# Side-chain replacements in a nanobody against a RelE/ParE family toxin

Target, a type II toxin-antitoxin system toxin: MVVYKTRWFDRWSRKHGLQDLSLCNAVDEMMAGLYDADLGGGLFKKRIAREGQGKRSGFRTLIATNKGNRWIFVFGFPKNQRSNIDKDEQEALKRLASELLSYTDEDLEKAKLEDELIGVNCHEEN

Starting nanobody: QVQLVESGGGLVQPGRSLRLSCAASGYFASLFILAWYRQAPGKQRELVASISLIGRTKYADSVKGRFTISRDNGKNTVYLQMNSLKPEDTAVYYCNVLGTSYWGQGTQVTVSS

Structure prediction before any mutation:
Amino acid sequence: MVVYKTRWFDRWSRKHGLQDLSLCNAVDEMMAGLYDADLGGGLFKKRIAREGQGKRSGFRTLIATNKGNRWIFVFGFPKNQRSNIDKDEQEALKRLASELLSYTDEDLEKAKLEDELIGVNCHEEN
Amino acid sequence: QVQLVESGGGLVQPGRSLRLSCAASGYFASLFILAWYRQAPGKQRELVASISLIGRTKYADSVKGRFTISRDNGKNTVYLQMNSLKPEDTAVYYCNVLGTSYWGQGTQVTVSS
Repeated sequence: MVVYKTRWFDRWSRKHGLQDLSLCNAVDEMMAGLYDADLGGGLFKKRIAREGQGKRSGFRTLIATNKGNRWIFVFGFPKNQRSNIDKDEQEALKRLASELLSYTDEDLEKAKLEDELIGVNCHEEN
Repeated sequence: QVQLVESGGGLVQPGRSLRLSCAASGYFASLFILAWYRQAPGKQRELVASISLIGRTKYADSVKGRFTISRDNGKNTVYLQMNSLKPEDTAVYYCNVLGTSYWGQGTQVTVSS
């Protein structure tokens, strides 16, 4: 199992204090069938609670996954934001998800070298 | 919300070259597959070229070997290098987020003697 962030999500998550541990926990929950919506094409909505914040805090994230060995956080926004992703944004994100899930190992290495995908460390070593 | 701004169009003689640019900005513009379309007067808009996040490209048969699409992800900018231009390439060229209604304003390319 490998977990990634897109460059955009990495910058966005850092700006909002969303830690890699929270992303790893979200993946564990999704593996257990706990997600908020299946948007098709391997794109899923998943809410992530924000620890230590008011009761309206939290994030909605969009994850591209085959529910096996590939998990990629592609987009997110704060839960208290009123606008949903519009139809064009959803279609664009679904096309991105399809591309990311079609990547060969060579494509993944290229994306990492170009910093378009950033690894999430869900396995701390002593 | 995504904004696309094309530039680089103009009037050129047949056989010459132009380079078009599309600057993408907005909330998450850097995530998208970007494309160039063109529309000649009285014709339907047609796909010219597209480029994915990692640089996978596709071209219309009518421009293969003459046009090259590229991207600079650091600048969120996509380019269309148009070589060996023909009068048939005369059109308004549009940048688009593939599969969506996100379009630029267009830039005119006119190839004539």

The target site comprised helical residues (W8 and much of D88–E114), strand residues T6, F75 and L117, and loop residues Y103 and E116. Numbering is sequential along each chain, not by an antibody scheme. Replaced residues are the binder's, and their contact partners are the target's. All structures and binding effects were computed, not measured.

## Trial 1: L31→K

L31 in CDR1 packed against T6, W8 and L96. Lysine was predicted to be deleterious relative to the start. No reliable pose emerged, perhaps because this largely nonpolar patch cannot accommodate a charge.

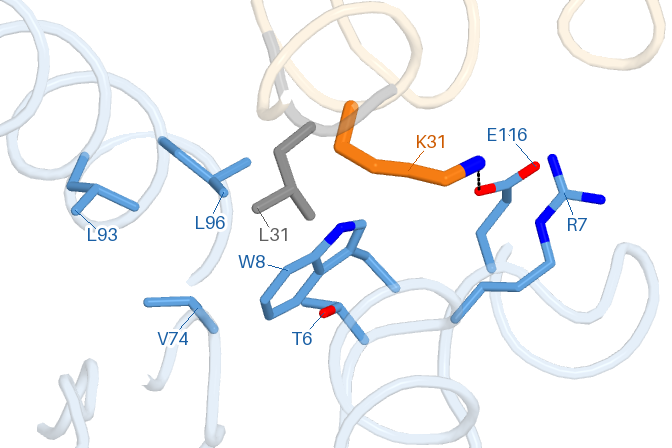
L31→K near target T6, W8 and L96, with the old side chain gray, the new one orange and target residues blue. Throughout, dashed lines are the polar contacts of just the one model drawn; some don't hold up in repeat predictions, and the text doesn't count them.

## Trial 2: F28→M/T100→S

F28 in CDR1 contacted W8, F75 and E89, and T100 in CDR3 contacted D88 and A92. Computed binding went up, and both replacements were kept. M28 exchanged W8 for L93, S100 only grazed its partners, and binder I33 and L53 reached L96. Flexible methionine may fit better, although neither replacement was tested alone.

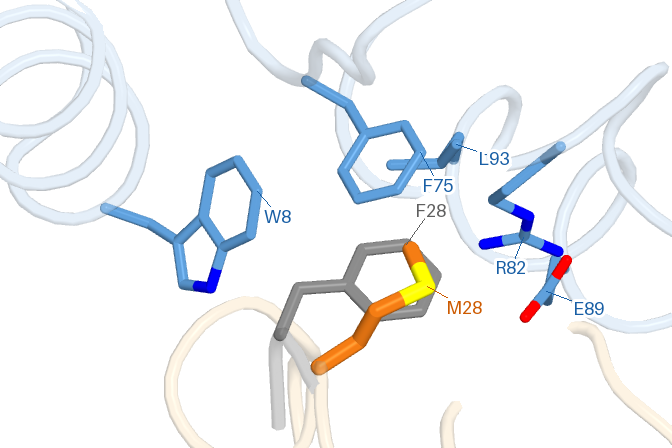
F28→M near target W8, F75, E89 and L93.

## Trial 3: Y27→F

Y27 in CDR1 lay against W8 and F75. Phenylalanine scored below the best design so far. It kept both partners, while binder I33 lost L96; the contacts did not explain why the hydroxyl mattered.

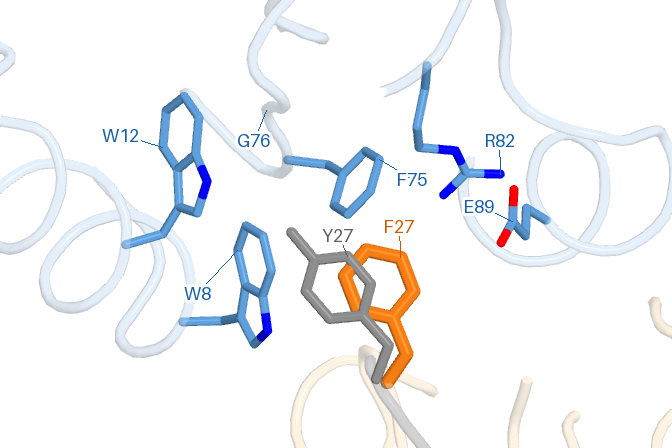
Y27→F near target W8 and F75.

## Trial 4: F32→L/L98→G

F32 in CDR1 rested on A92 and L93, and L98 in CDR3 on R95. The pair was predicted to be neutral and was not kept. Both smaller residues made only marginal contact. A new hydrogen bond from the binder's Y27 backbone to W8, and packing of binder V97 on A92, may have compensated.

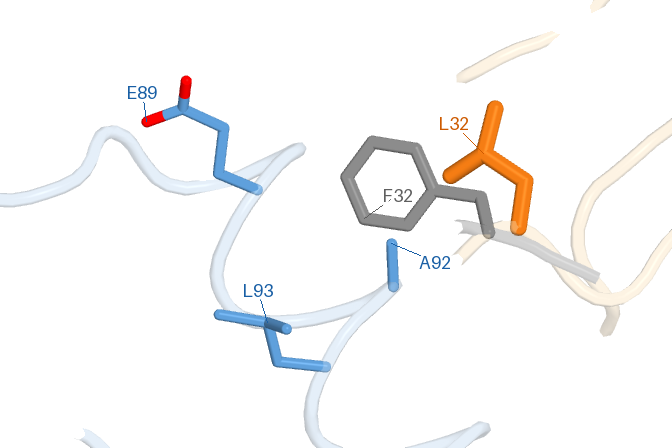
F32→L near target A92 and L93.

## Trial 5: L53→Y

L53 in CDR2 touched L96. Tyrosine was predicted to boost binding and was carried forward. It packed on L96, L100 and E116, hydrogen-bonded to E116's side chain and backbone, and bonded to E99 through its own backbone. A ring with a polar tip probably suited this border between leucines and glutamates.

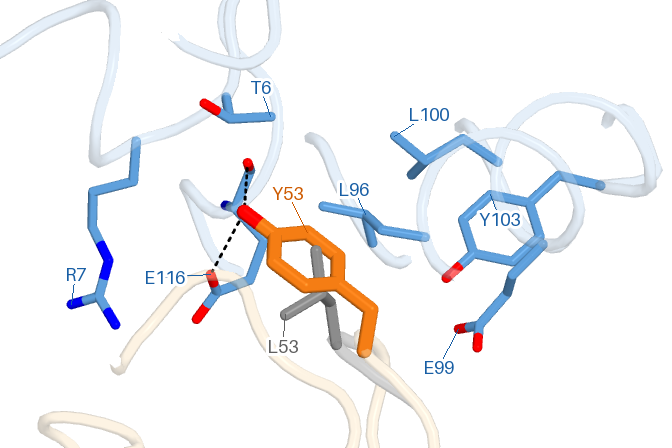
L53→Y near target L96, E99, L100 and E116.

## Trial 6: G99→Y

G99 in CDR3 brushed E91. With tyrosine, computed binding went down. Y99 packed on R95 while binder L98 lost that contact, so the ring may merely have displaced a useful neighbor.

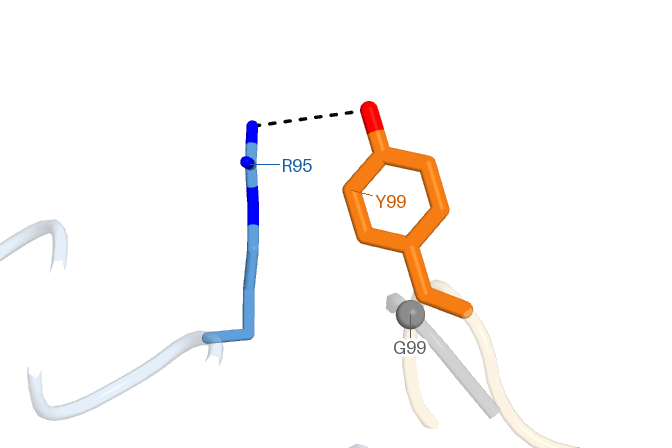
G99→Y beside target R95.

## Trial 7: L98→G

L98 still packed on R95. Glycine, now tried alone, was predicted to diminish binding. Its backbone hydrogen-bonded to R95, but binder S100 lost its packing on D88 and S101 its backbone bond there. Removing the leucine may have loosened CDR3.

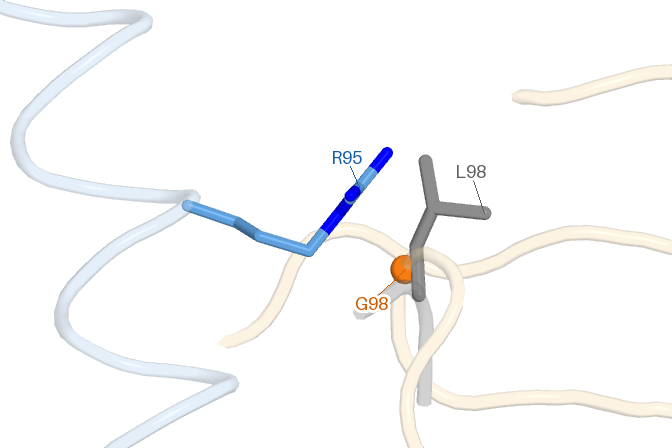
L98→G beside target R95.

## Trial 8: A29→G/I54→V

A29 in CDR1 had no steady partner. I54 in CDR2 packed on Y103, D107, K110 and A111, with backbone hydrogen bonds to Y103 and K110. The variant scored above the best design so far and replaced it.

The pose shifted. V54 kept only the packing on Y103, D107 and K110, and G29 grazed W8. Binder Y27 gained A92, while L31 exchanged W8 and F75 for E116 and L117. The smaller residues may have let the loops reseat, but their contributions could not be separated.

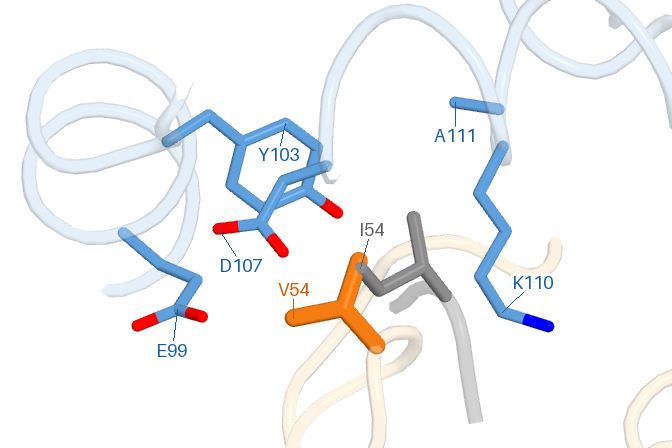
I54→V near target Y103, D107, K110 and A111.

## Trial 9: I33→F

I33 in CDR1 leaned on E99. Phenylalanine was predicted to be strongly deleterious. The complex could not be modelled confidently, possibly because the ring was too bulky against the helix.

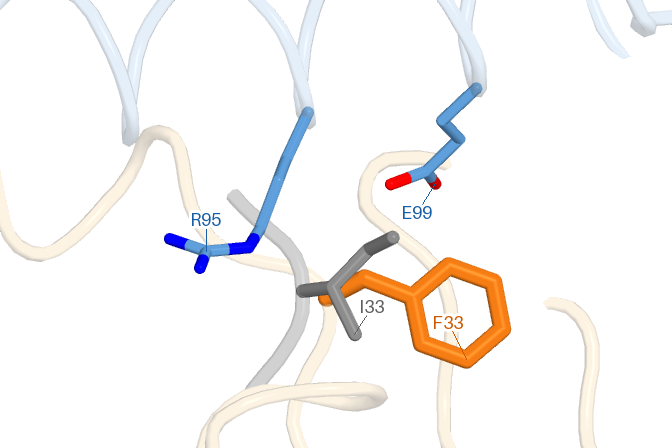
I33→F near target R95 and E99.

## Trial 10: F32→Y/G99→R

F32 covered A92, L93 and L96, while G99 lightly touched D88, E91, A92 and R95. Computed binding fell sharply. Y32 lost L93, R99 only skimmed D88 and R95, and binder Y27 left A92. A hydroxyl on the nonpolar patch, a positive charge beside R95, or both could have been responsible.

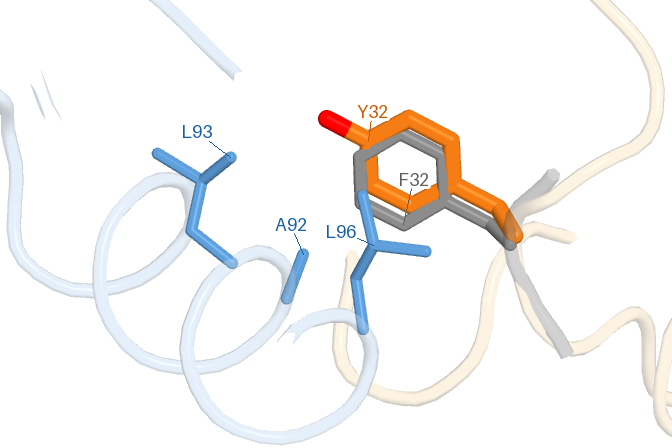
F32→Y near target A92, L93 and L96.

## Trial 11: M28→T/G29→V

M28 packed on F75, E89 and L93, and G29 grazed W8. The pair scored far below the best design so far. No dependable pose was found. Threonine may lack methionine's reach, and two β-branched residues could have strained the loop.

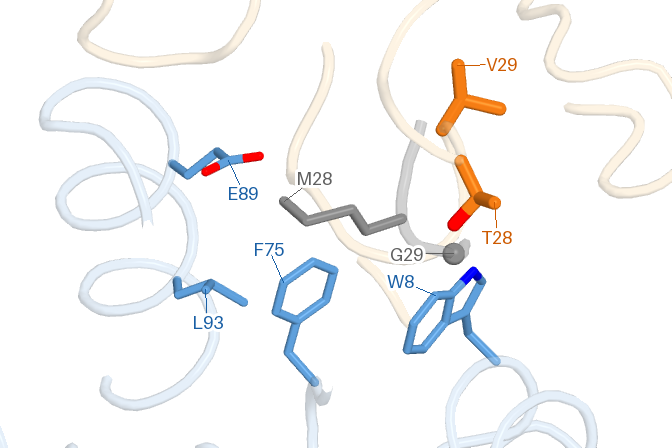
M28→T/G29→V near target W8, F75, E89 and L93.

## Trial 12: Y53→N/R56→H

Y53 now packed on A111 and E116 and hydrogen-bonded to E114, while R56 in CDR2 formed salt bridges with E99 and D107. The replacements were predicted to diminish binding greatly. In a shifted pose, N53 scarcely reached E116, and H56 packed on Y103 and D107 but offered the acids hydrogen bonds in place of salt bridges. Losing the large ring and the charge may both have contributed.

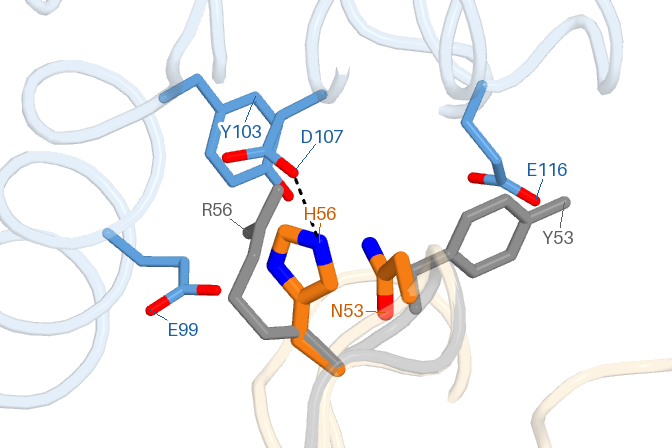
Y53→N/R56→H near target E99, Y103, D107 and E116, with the old binder laid onto the new pose.

## Trial 13: F32→T/L98→I

F32 sat on A92, L93 and L96, whereas L98 by now only brushed A92 and R95. Computed binding dropped steeply. I98 packed on R95, but T32 made just a glancing contact with L96, and binder Y27 returned from A92 to W8 and F75. Lost nonpolar coverage at position 32 was a plausible cause.

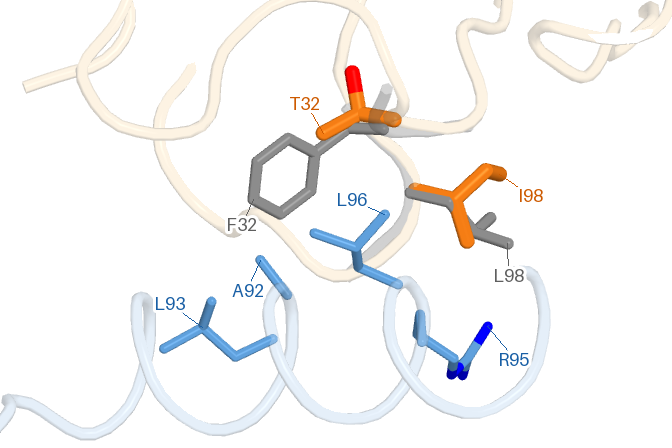
F32→T/L98→I near target A92, L93, R95 and L96.

## Trial 14: G29→S

G29 made only its light contact with W8. Serine was predicted to be highly deleterious. It found no steady partner, and binder Y27 again moved from A92 to W8 and F75. Glycine probably permitted a loop conformation that side chains disfavor.

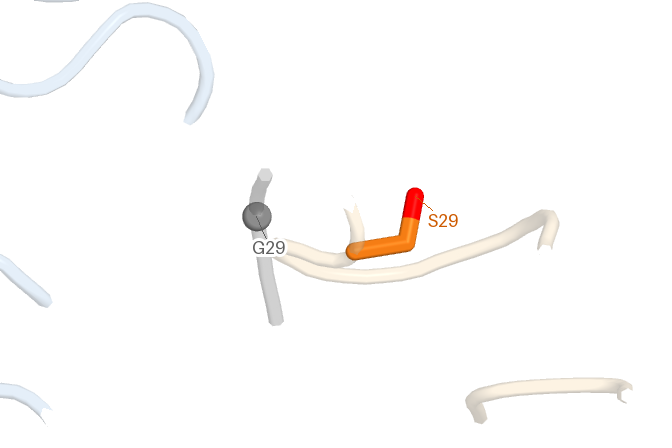
G29→S, with the old binder laid onto the new pose and no target residue close enough to draw.

## Trial 15: Y27→N/S52→Y

Y27 rested on A92, and S52 in CDR2 packed against and hydrogen-bonded to E99. This variant scored far below the best design so far. Its placement was uncertain. Asparagine may have offered too little surface, or tyrosine may have crowded E99.

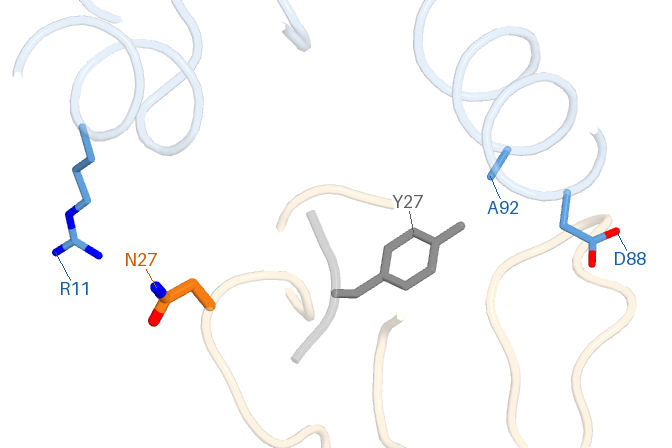
Y27→N near target D88 and A92, with the variant laid onto the earlier pose.

## Trial 16: R56→S

R56 bridged the carboxylates of E99 and D107. Serine was predicted to diminish binding. It made no steady contact and nothing else changed, suggesting that arginine's reach and charge were useful here.

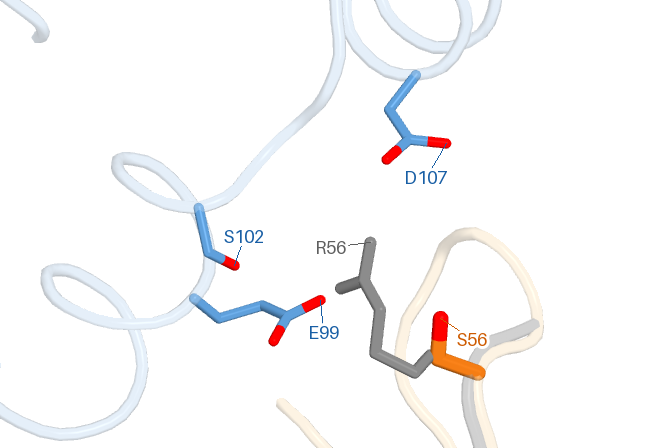
R56→S near target E99 and D107.

## Trial 17: S30→R/F32→G

S30 in CDR1 skimmed E116, and F32 packed on A92, L93 and L96. Computed binding went down substantially. The pose shifted, R30 packed on W8 without pairing with E116, and G32 had no steady partner. Binder M28 also lost F75, and L31 lost T6. Removing the ring may have unseated CDR1, although arginine could share the blame.

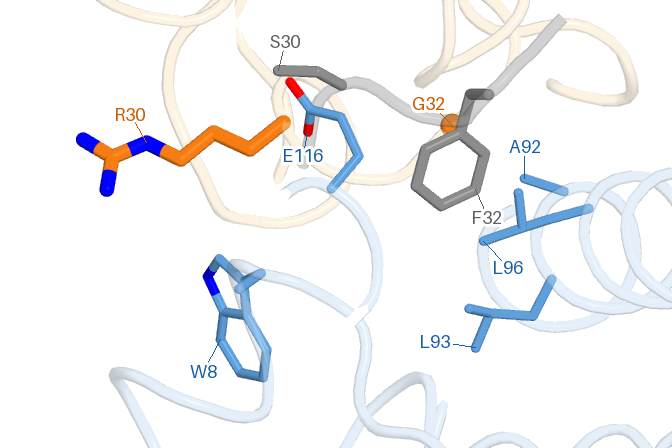
S30→R/F32→G near target W8, A92, L93, L96 and E116.

## Trial 18: F32→I/Y53→D

F32 occupied its nonpolar patch, while Y53 contacted A111, E114 and E116. Together, the replacements were predicted to be strongly deleterious. No trustworthy pose resulted. Aspartate may have been repelled by the glutamates, and isoleucine may have covered less than the ring.

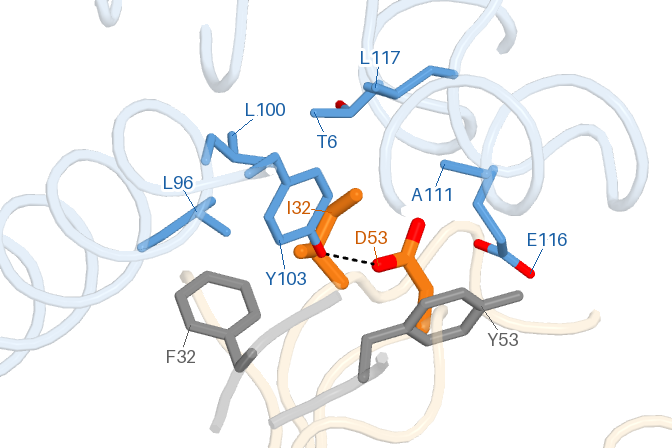
F32→I/Y53→D near target L96, L100, A111 and E116.

## Trial 19: L31→V/L98→F

L31 packed on T6, E116 and L117, and L98 lightly touched A92 and R95. Computed binding fell far below that of the best design so far. Without a reliable pose, the cause was unclear; valine may have been too short, or phenylalanine too large.

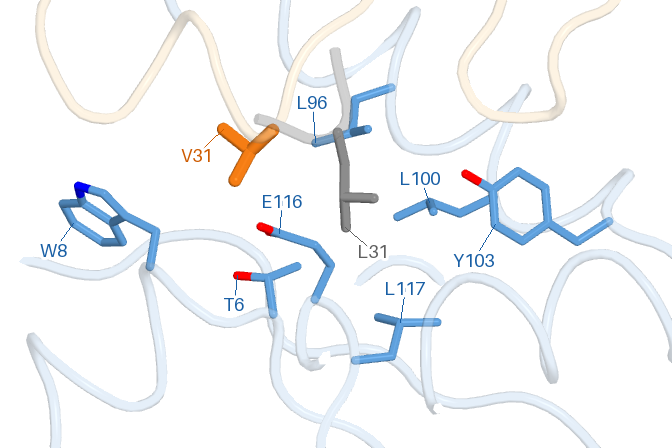
L31→V near target T6, E116 and L117, with the variant laid onto the earlier pose.

## The final design and the target's preferences

The best design overall came from trial 8 and carried F28→M/A29→G/L53→Y/I54→V/T100→S. Its predicted binding was far above the start's, and its interface was modelled with confidence.

Final nanobody: QVQLVESGGGLVQPGRSLRLSCAASGYMGSLFILAWYRQAPGKQRELVASISYVGRTKYADSVKGRFTISRDNGKNTVYLQMNSLKPEDTAVYYCNVLGSSYWGQGTQVTVSS

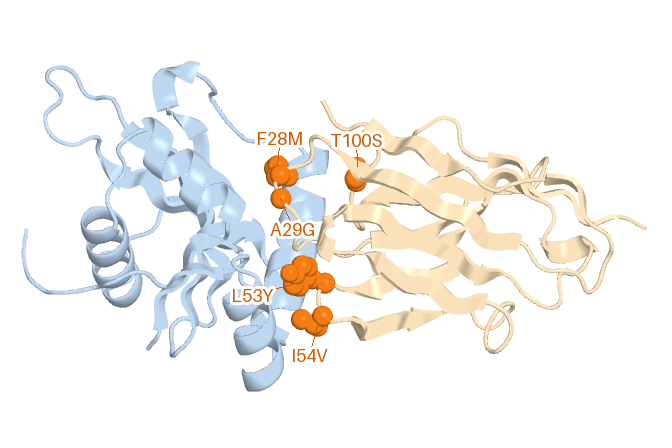
The final complex, with the target pale blue, the binder pale orange and side chains that differ from the start as orange spheres.

The predictions favored nonpolar CDR1 side chains on the target's hydrophobic surface: M28 on F75 and L93, L31 by T6 and L117, and F32 across A92, L93 and L96. Glycine was preferred at binder position 29 and tyrosine over phenylalanine at 27, the latter tested only in an earlier pose. Along the target's acidic edge, they favored a hydrogen-bonding aromatic at 53 by E114 and E116, and a long, positive R56 between E99 and D107. Binder S52 on E99, V54 against Y103 and K110, and S101 on D88 completed the main contacts, though none was tested alone.

The predictions argued against lysine at binder position 31, a ring at 33, a side chain at 29, bulk at 99, and serine at 56. Losing the L98 side chain alone was also unfavorable. Replacing F32 never improved computed binding, but it was always changed alongside another residue, so that warning was less certain.